Designing a nanobody against a Lon N-terminal domain-containing protein

The target, a Lon N-terminal domain-containing protein from Colwelliaceae (possibly one domain of it): MKNLNVTLPIFPLPVFLLPGGVTKLRIFEPRYLKMVSTASSGQGFVLWLQDKNIIANESSTSMPWGSWVDIINFDQGDDGILEIDVKCKSLVVIKSIAHDENNLHFGDVSCIAHWSEIHVDMAKGKLSTSLASVFAENERLDDLYPTKGLNDSHWVLARWLEILPIELNVKNAFVVSYSFKEAKAFVESVILE

The starting nanobody: QLQLVESGGGLVQAGGSMRLSCAASGTDLIFYMGWHRQAPGKQRELVARIRLGRTKYDDSVKGRFTISRDNTKNTVYLQMNSLKVEDTAVYYCAALGLQLFGSGKPRYYWGQGTQVTVSS

Backbone model:
């Protein structure tokens, strides 16, 4: 059923999130408060990666993809702003975009696979042990992942790509299904030297 | 946002020792902390950095300076031994990180600098 179109709200943000990834969003605009109200009934919404640097090189437009997320937690910041935790369950291609009278984007999306390679046990590798140390030393990040896939090559590499301080246009190259080896080599070069 | 506060500079005689500290406060995930210096009339140059436990030193300070980091306090230290007059400079703490739950872009931070003066 990966060809089945679904119409979902679309939230453009400069946020890179791969399957299994969790992040926290602050929601304060009325249109997005309405979106969250609707999405919390189990359909979710799409985070559409948007960054001015990606668009600025545009005869090569950014890949029309997004992260289909579910809301997995609600909280309130100290300033009264709604905070939600969202988990990416799939990547999608965005086939059409429209907006309503309040400028909330929505459109038809279809699920796409991420990396096609076989998952490798990484539990004793330096990428996994270094990532575990990052979680242990950063409680706010650690708390997003009560269960961690530290033994899974795809989970480990995806989490590294999300949290490394690397330009978004570079990270964007690792979304395509055949980019696993390149992503692994890149992350190793940053983490291992 | 991240703030970097340096301390520990001052005047020292050649051959002496000094320890610089830089404390980072804020919510960024910090992957890199390091020290740069700028002598009068010269460009700012890397002295030492630590990235995920891995250190790198400029050749002019190898064997004399040691960088270390206390991750529980997000504090980096530069132990400077066998100081030379040529080490006289303003020393700047630097950090590279990612704003947690914000844009996925790298964030670069500098401290205000601390003067180290080595007298002959």
């Amino acid at each position: 059923m990966k060809n089945l179109n679904v119409t979902l709200p679309i939230f453009p943000l400069p946020v890179f999130l791969l399957p299994g990834g969790v992040t926290k969003l602050r929601i304060f605009e009325p249109r997005y408060l309405k979106m969250v109200s609707t999405a919390s009934s189990g359909q979710g919404f799409v985070l559409w990666l948007q960054d001015k640097n990606i668009i600025a090189n545009e005869s090569s437009t950014s890949m029309p993809w997004g992260s289909w997320v579910d809301i997995i937690n609600f909280d309130q910041g100290d300033d009264g702003i709604l905070e939600i935790d969202v988990k990416c369950k799939s990547l999608v291609v965005i086939k059409s975009i429209a907006h309503d009278e309040n400028n909330l984007h929505f459109g038809d999306v279809s699920c796409i696979a991420h990396w096609s390679e076989i998952h490798v046990d990484m539990a004793k590798g330096k990428l996994s042990t270094s990532l575990a140390s990052v979680f242990a030393e950063n409680e706010r990040l650690d708390d997003l992942y009560p269960t961690k896939g530290l033994n899974d090559s795809h989970w480990v590499l995806a989490r590294w790509l999300e949290i490394l301080p690397i330009e978004l246009n570079v990270k964007n190259a690792f979304v395509v299904s055949y980019s696993f080896k390149e992503a692994k080599a890149f992350v190793e070069s940053v983490i291992l030297e | 946002q991240l703030q970097l506060v340096e301390s520990g500079g001052g005047l020292v005689q050649a051959g002496g020792s000094m320890r610089l500290s830089c404390a980072a406060s804020g919510t960024d995930l910090i992957f890199y902390m390091g020290w740069h210096r700028q002598a009068p009339g010269k460009q700012r140059e890397l002295v030492a950095r630590i990235r995920l436990g891995r250190t790198k030193y400029d050749d002019s300070v190898k064997g004399r300076f040691t960088i270390s980091r206390d991750n529980t306090k997000n504090t980096v230290y530069l132990q400077m031994n066998s100081l030379k007059v040529e080490d006289t400079a303003v020393y700047y703490c630097a950090a590279l990180g990612l704003q947690l739950f914000g844009s996925g872009k790298p964030r670069y931070y500098w401290g205000q600098g601390t003067q180290v003066t080595v007298s002959s």

Numbering is sequential along each chain and follows no antibody scheme. Every structure and binding outcome here is computed rather than measured.

The site combines hydrophobic target residues, including L141, W160, I163 and P165, with charged ones such as K24, D51 and K126. The binder's CDR1 rests near target I163, CDR2 meets the target's C-terminal end, and CDR3 spreads across P14, L141 and P165. The starting nanobody is the current lead until a candidate improves on it, and only then are replacements carried forward.

1. What follows from changing the binder's R to K at position 51 and P to F at position 106? Prediction: Affinity is expected to fall sharply. Binder R51 grazes target V190 and E193, while P106 lies against target P165, I166 and E167. Phenylalanine may fit that stretch poorly, but the candidate cannot be placed reliably, so the cause is uncertain.

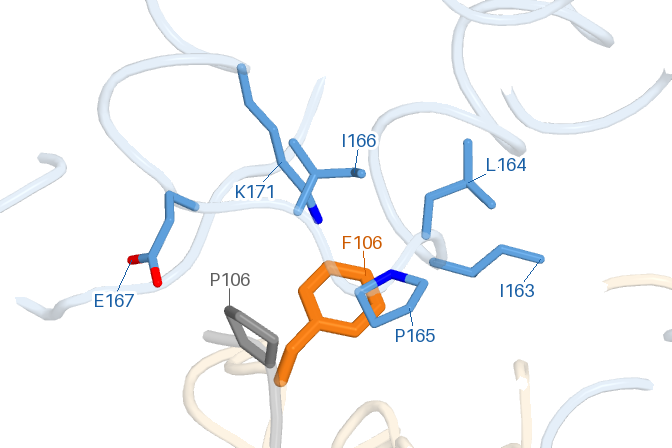
P to F at position 106, overlaid on the earlier pose near target P165, I166 and E167, with the old side chain gray, the new orange and the target blue. Dashes in these pictures mark polar contacts in a single prediction; the text goes by what most predictions agree on, which may be fewer bonds.

2. How does the binder fare with R to I at position 54 and L to W at position 98? Prediction: It is far less likely to bind, by the model. Isoleucine cannot make R54's hydrogen bond to the target's L192 backbone, and tryptophan may crowd the spot where L98 meets target I163 and P165. No dependable pose confirms either idea.

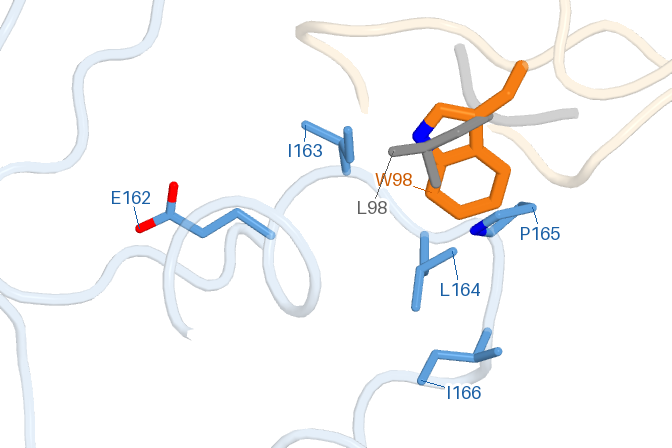
L to W at position 98, beside target I163, L164 and P165.

3. What about R to G at position 49 with L to V at position 100? Prediction: The modelled interaction gets much weaker. Binder R49 only brushes target E193, while L100 rests on target L141. The shorter valine might not reach as well, though the new arrangement is unresolved.

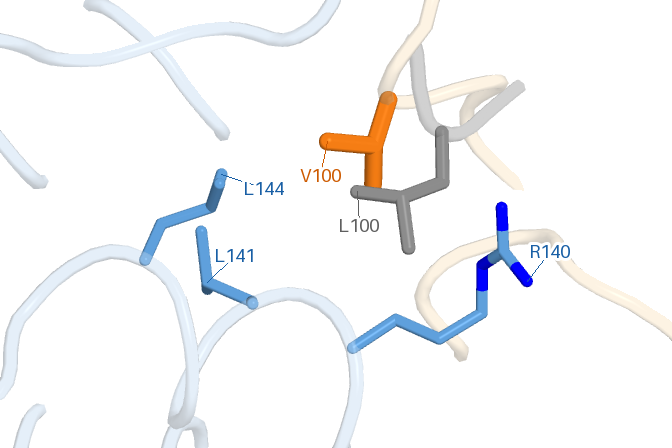
L to V at position 100, with target R140, L141 and L144.

4. What comes of F to I at position 101 and S to T at position 103? Prediction: The pair is expected to reduce affinity greatly. Binder F101 lies against target K24, R140 and L144, whereas S103 hardly meets target P14. Losing the broad ring is a plausible cause, but there is no trustworthy pose to inspect.

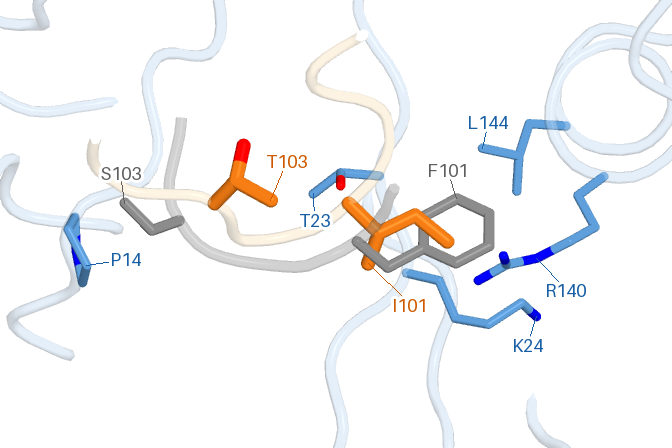
F to I at position 101 and S to T at position 103, with target P14, K24, R140 and L144.

5. How do S to V at position 103 and K to E at position 105 affect binding? Prediction: They are expected to enhance affinity, and this candidate becomes the current lead. Valine adds a hydrophobic contact with target V15. Glutamate gives up lysine's salt bridge to target D51, but stays against target L168 and hydrogen-bonds to its backbone. Elsewhere, binder L29 gains target V134 and E137, and L98 trades target P165 for V134. Either replacement could supply the benefit.

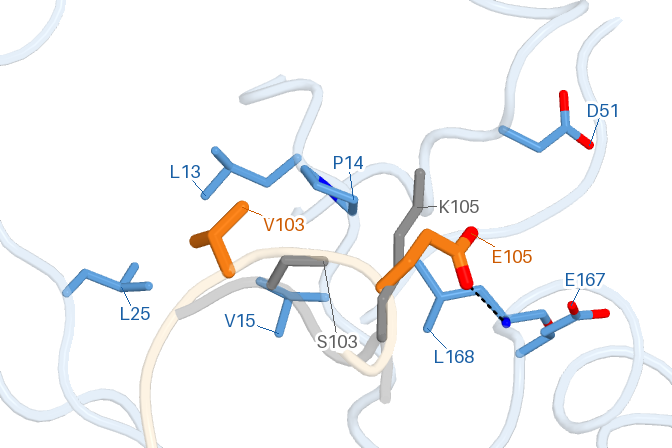
S to V at position 103 and K to E at position 105, with target V15, D51 and L168.

6. What happens with Q to K at position 99 and L to F at position 100? Prediction: Computed affinity drops steeply. Binder Q99 makes a backbone hydrogen bond with target I163 and also bonds to target K171. Lysine holds no lasting contact, perhaps because K171 repels it. Phenylalanine keeps target L141 but exchanges N138 and I163 for L144.

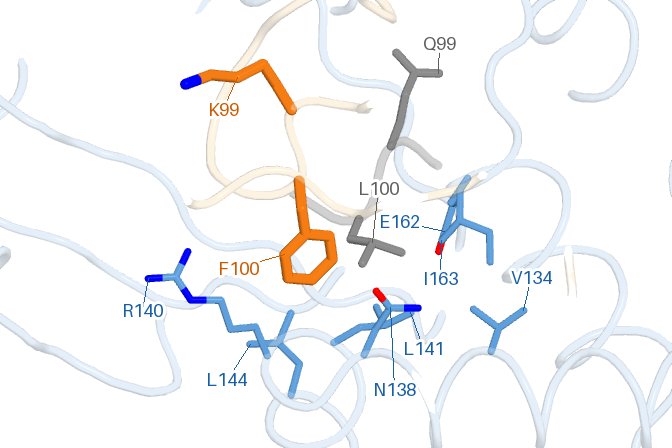
Q to K at position 99 and L to F at position 100, with target N138, L141, L144 and I163.

7. Do G to P at position 97 and Y to L at position 108 make a difference? Prediction: The modelled interaction gets stronger, and both join the current lead. The contacts do not explain why: position 97 still only skims target P165, and neither residue at 108 engages the target steadily. Proline may stiffen CDR3 in a useful shape, but that is conjecture.

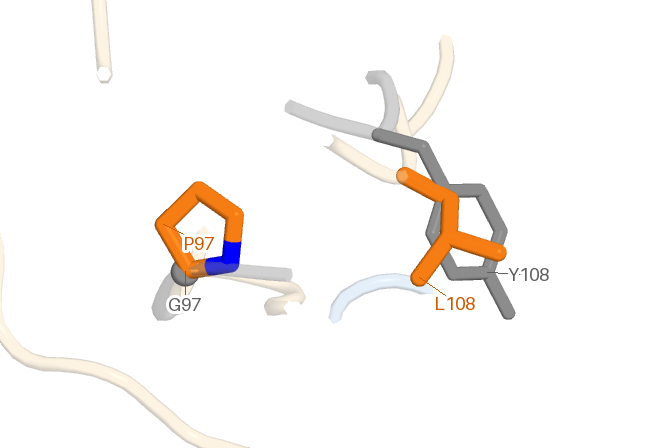
G to P at position 97 and Y to L at position 108, with no target residue near enough to draw.

8. What is the effect of F to L at position 31 and L to M at position 52? Prediction: Modelled affinity is about unchanged, so the current lead stays. Leucine keeps target L164 and P165 but loses V190, and methionine keeps target I191 but loses W160. Binder L98 gains target L164, while Q99 loses its bond to target K171. The remaining hydrophobic contacts may be enough.

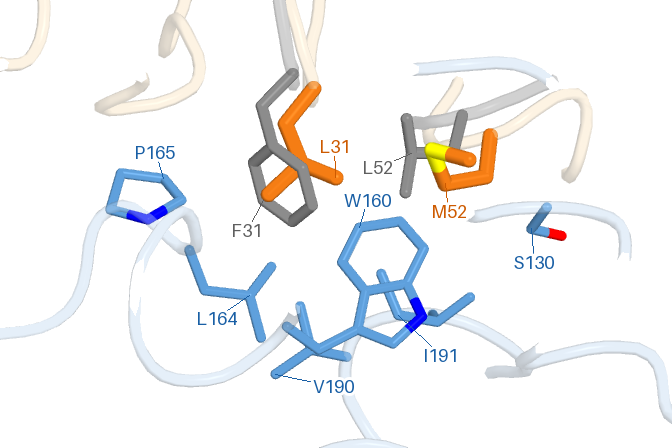
F to L at position 31 and L to M at position 52, with target W160, P165, V190 and I191.

9. Where do R to M at position 54 and G to L at position 104 take the design? Prediction: Computed affinity falls. Methionine touches target E193 but lacks arginine's bond to the L192 backbone. Leucine leans on target P14 without glycine's backbone hydrogen bond, and binder E105 lets go of target L168. The lost hydrogen bonds may account for the decline.

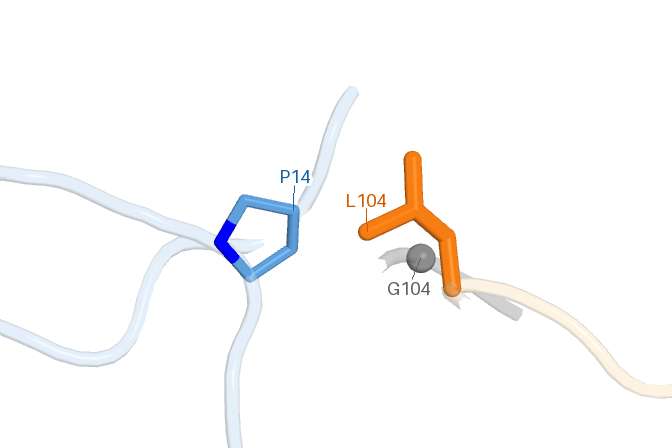
G to L at position 104, beside target P14.

10. What results from R to S at position 51 and L to F at position 100? Prediction: The pair is predicted to destabilize the complex severely. In the current lead, R51 hydrogen-bonds to the target backbone at S189, V190 and E193. Serine seems too short to do so, and binder R49 also loses its bond to E193. Phenylalanine keeps target I163 but swaps N138 for L141, and may share the blame.

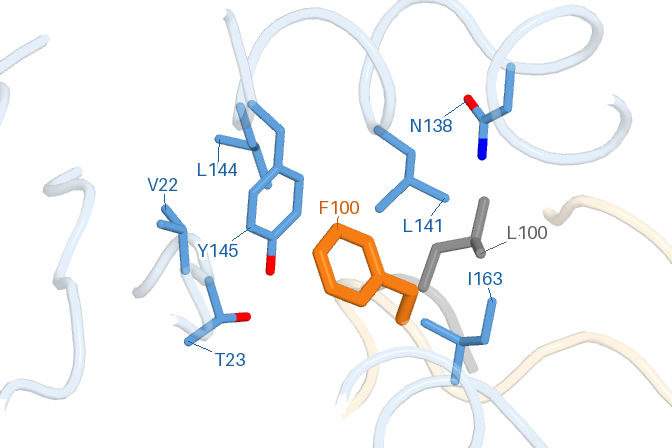
L to F at position 100, with target N138, L141 and I163.

11. How about E to L at position 105 with P to V at position 106? Prediction: The modelled interaction weakens. Valine preserves proline's contacts with target P165, I166 and E167. Leucine, whose side chain cannot hydrogen-bond, loses glutamate's hold on target E167 and L168, making position 105 the likelier cause.

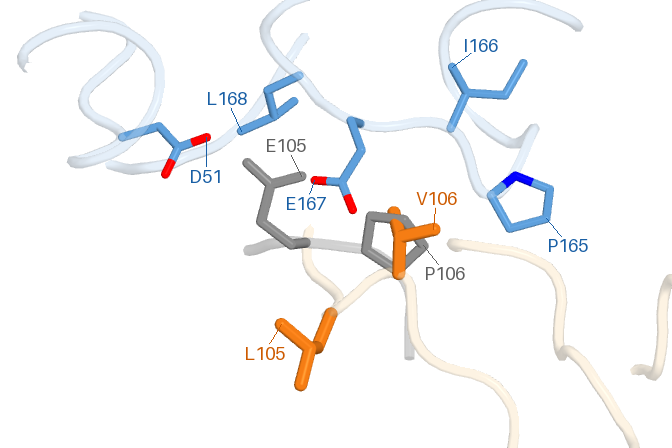
E to L at position 105 and P to V at position 106, along target P165 to L168.

12. What do G to E at position 104 and P to H at position 106 bring? Prediction: By the model, binding becomes much less likely. Glutamate loses the backbone bond to target P14, and histidine only grazes the stretch that proline covers. Binder E105, between them, detaches from target L168, suggesting that this part of CDR3 no longer seats properly.

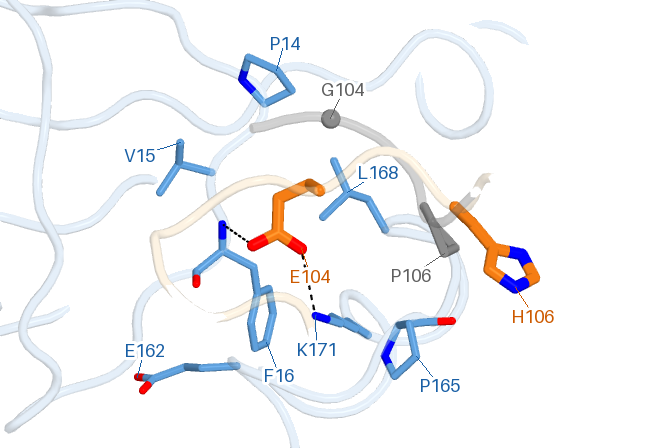
G to E at position 104 and P to H at position 106, with target P14, P165 and L168.

13. What if R to S at position 51 accompanies R to K at position 54? Prediction: This is expected to reduce affinity. Lysine bonds to the target backbone at L192 and E193, but serine keeps none of R51's contacts. Binder R49 also loses target E193, and L52 loses target W160. The gain at 54 apparently cannot offset a looser CDR2.

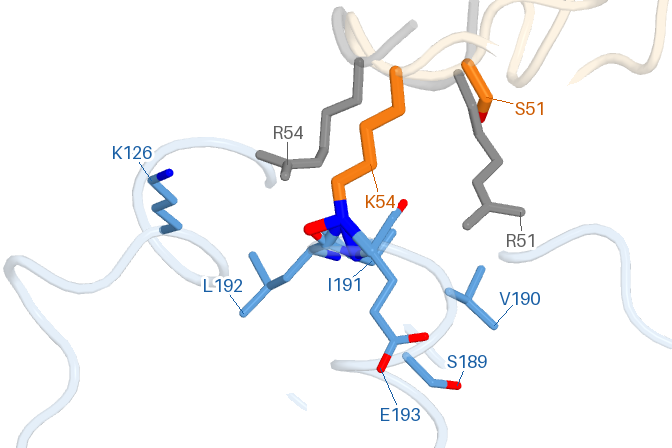
R to S at position 51 and R to K at position 54, with target K126 and S189 to E193.

14. How does the binder fare with R to K at position 51 and L to F at position 98? Prediction: Computed affinity rises, and this candidate becomes the current lead. Lysine retains backbone bonds to target V190 and E193, though not S189. Phenylalanine keeps target V134 and I163 and adds W160. Its ring probably fills this hydrophobic patch better, although neither replacement is tested alone.

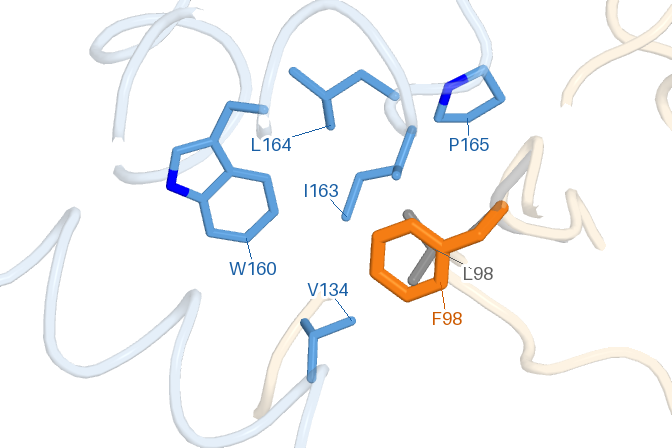
L to F at position 98, with target V134, W160 and I163.

15. What follows from F to I at position 31 and E to W at position 105? Prediction: A large loss of affinity is expected. Isoleucine retains target P165 but loses L164 and V190. Tryptophan finds no stable partner in place of glutamate's bond to target L168. Binder V103 and G104 also lose their holds on target V15 and P14, so both CDR1 and CDR3 appear to suffer.

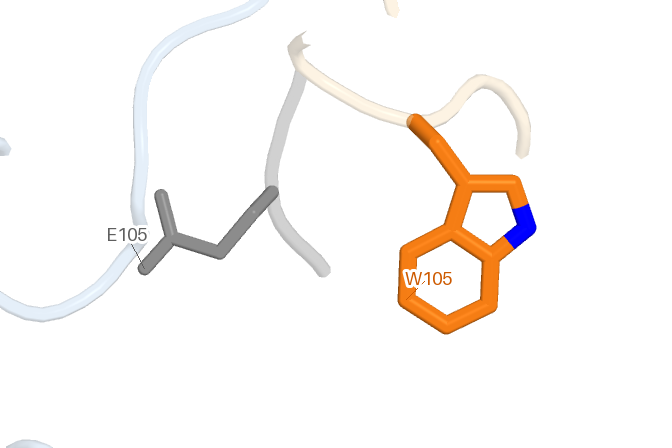
E to W at position 105, with the old binder overlaid on the new pose and no target residue near enough to draw.

16. What happens with R to I at position 54 and F to I at position 98? Prediction: The modelled interaction becomes far weaker. Binder I54 still meets target L192, but I98 loses target V134 and W160, keeping only I163. Binder L100 also leaves target N138 and I163. New backbone bonds from CDR3 to target T23 and F16 apparently do not repay the lost packing.

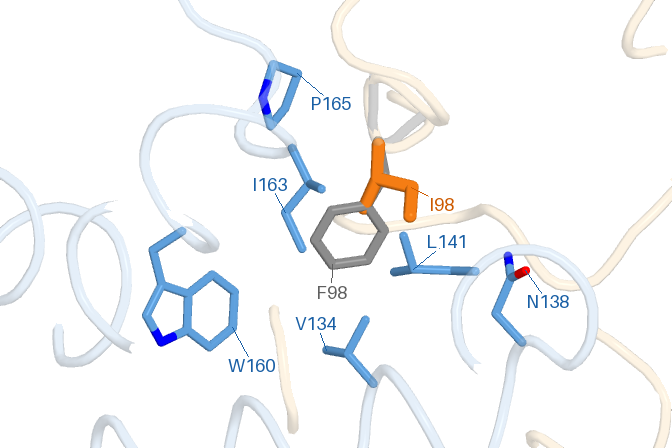
F to I at position 98, with target V134, W160 and I163.

17. What is the effect of G to L at position 104 and P to L at position 106? Prediction: Expected affinity holds roughly steady, and neither replacement is kept. Binder L106 preserves proline's contacts. L104 loses the backbone bond to target P14 but lies against P14 and L168, so added packing may balance the loss, perhaps helped by a new bond from binder N71 to target E137.

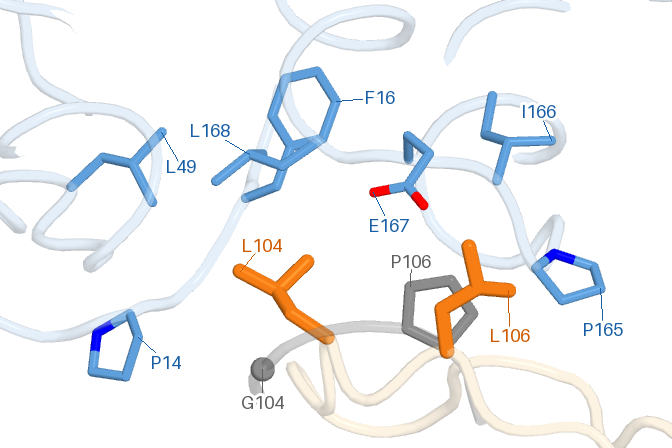
G to L at position 104 and P to L at position 106, with target P14 and P165 to L168.

18. How do F to Y at position 101 and P to F at position 106 affect binding? Prediction: They are predicted to destabilize the complex. Tyrosine keeps target K24, R140 and L144 but loses L141. Phenylalanine fails to settle on target P165, I166 and E167, which suggests that this surface suits an aromatic ring poorly.

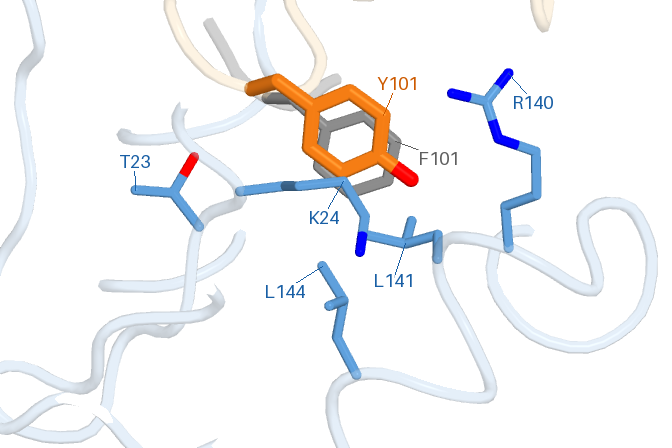
F to Y at position 101, with target K24, R140, L141 and L144.

The best design overall is candidate 14: QLQLVESGGGLVQAGGSMRLSCAASGTDLIFYMGWHRQAPGKQRELVARIKLGRTKYDDSVKGRFTISRDNTKNTVYLQMNSLKVEDTAVYYCAALPFQLFGVGEPRLYWGQGTQVTVSS

It carries R to K at position 51, G to P at position 97, L to F at position 98, S to V at position 103, K to E at position 105 and Y to L at position 108. Its predicted affinity is far above that of the starting nanobody, and its interface is modelled with confidence.

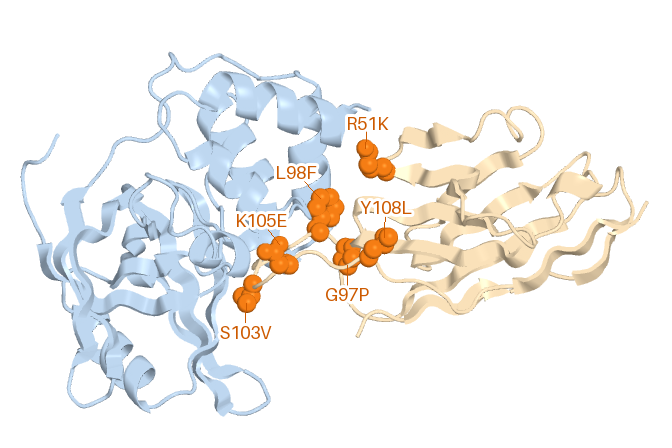
The final complex, with the target pale blue, the binder pale orange and side chains that differ from the start as orange spheres.

What does this target want from a binder? Because replacements come in pairs, preferences at single positions are inferences. The predictions favor a largely hydrophobic CDR3: F98 against target V134, W160 and I163, L100 against N138 and I163, F101 across K24, R140, L141 and L144, and V103 beside P14 and V15. Proline or a similar aliphatic residue at binder position 106 covers target P165 to E167. Binder positions 31 and 52 extend the hydrophobic surface and tolerate leucine and methionine, respectively.

Around that core, the predictions favor hydrogen bonds to the target backbone: from long basic side chains at binder positions 49 and 51 to the C-terminal end, from Q99 to I163, from G104 to P14, and from E105 to L168. They also favor keeping binder R54, despite nearby target K126. They weigh against serine at 51, isoleucine or tryptophan at 98, lysine at 99, valine or phenylalanine at 100, glutamate at 104, hydrophobic residues at 105 and aromatic rings at 106.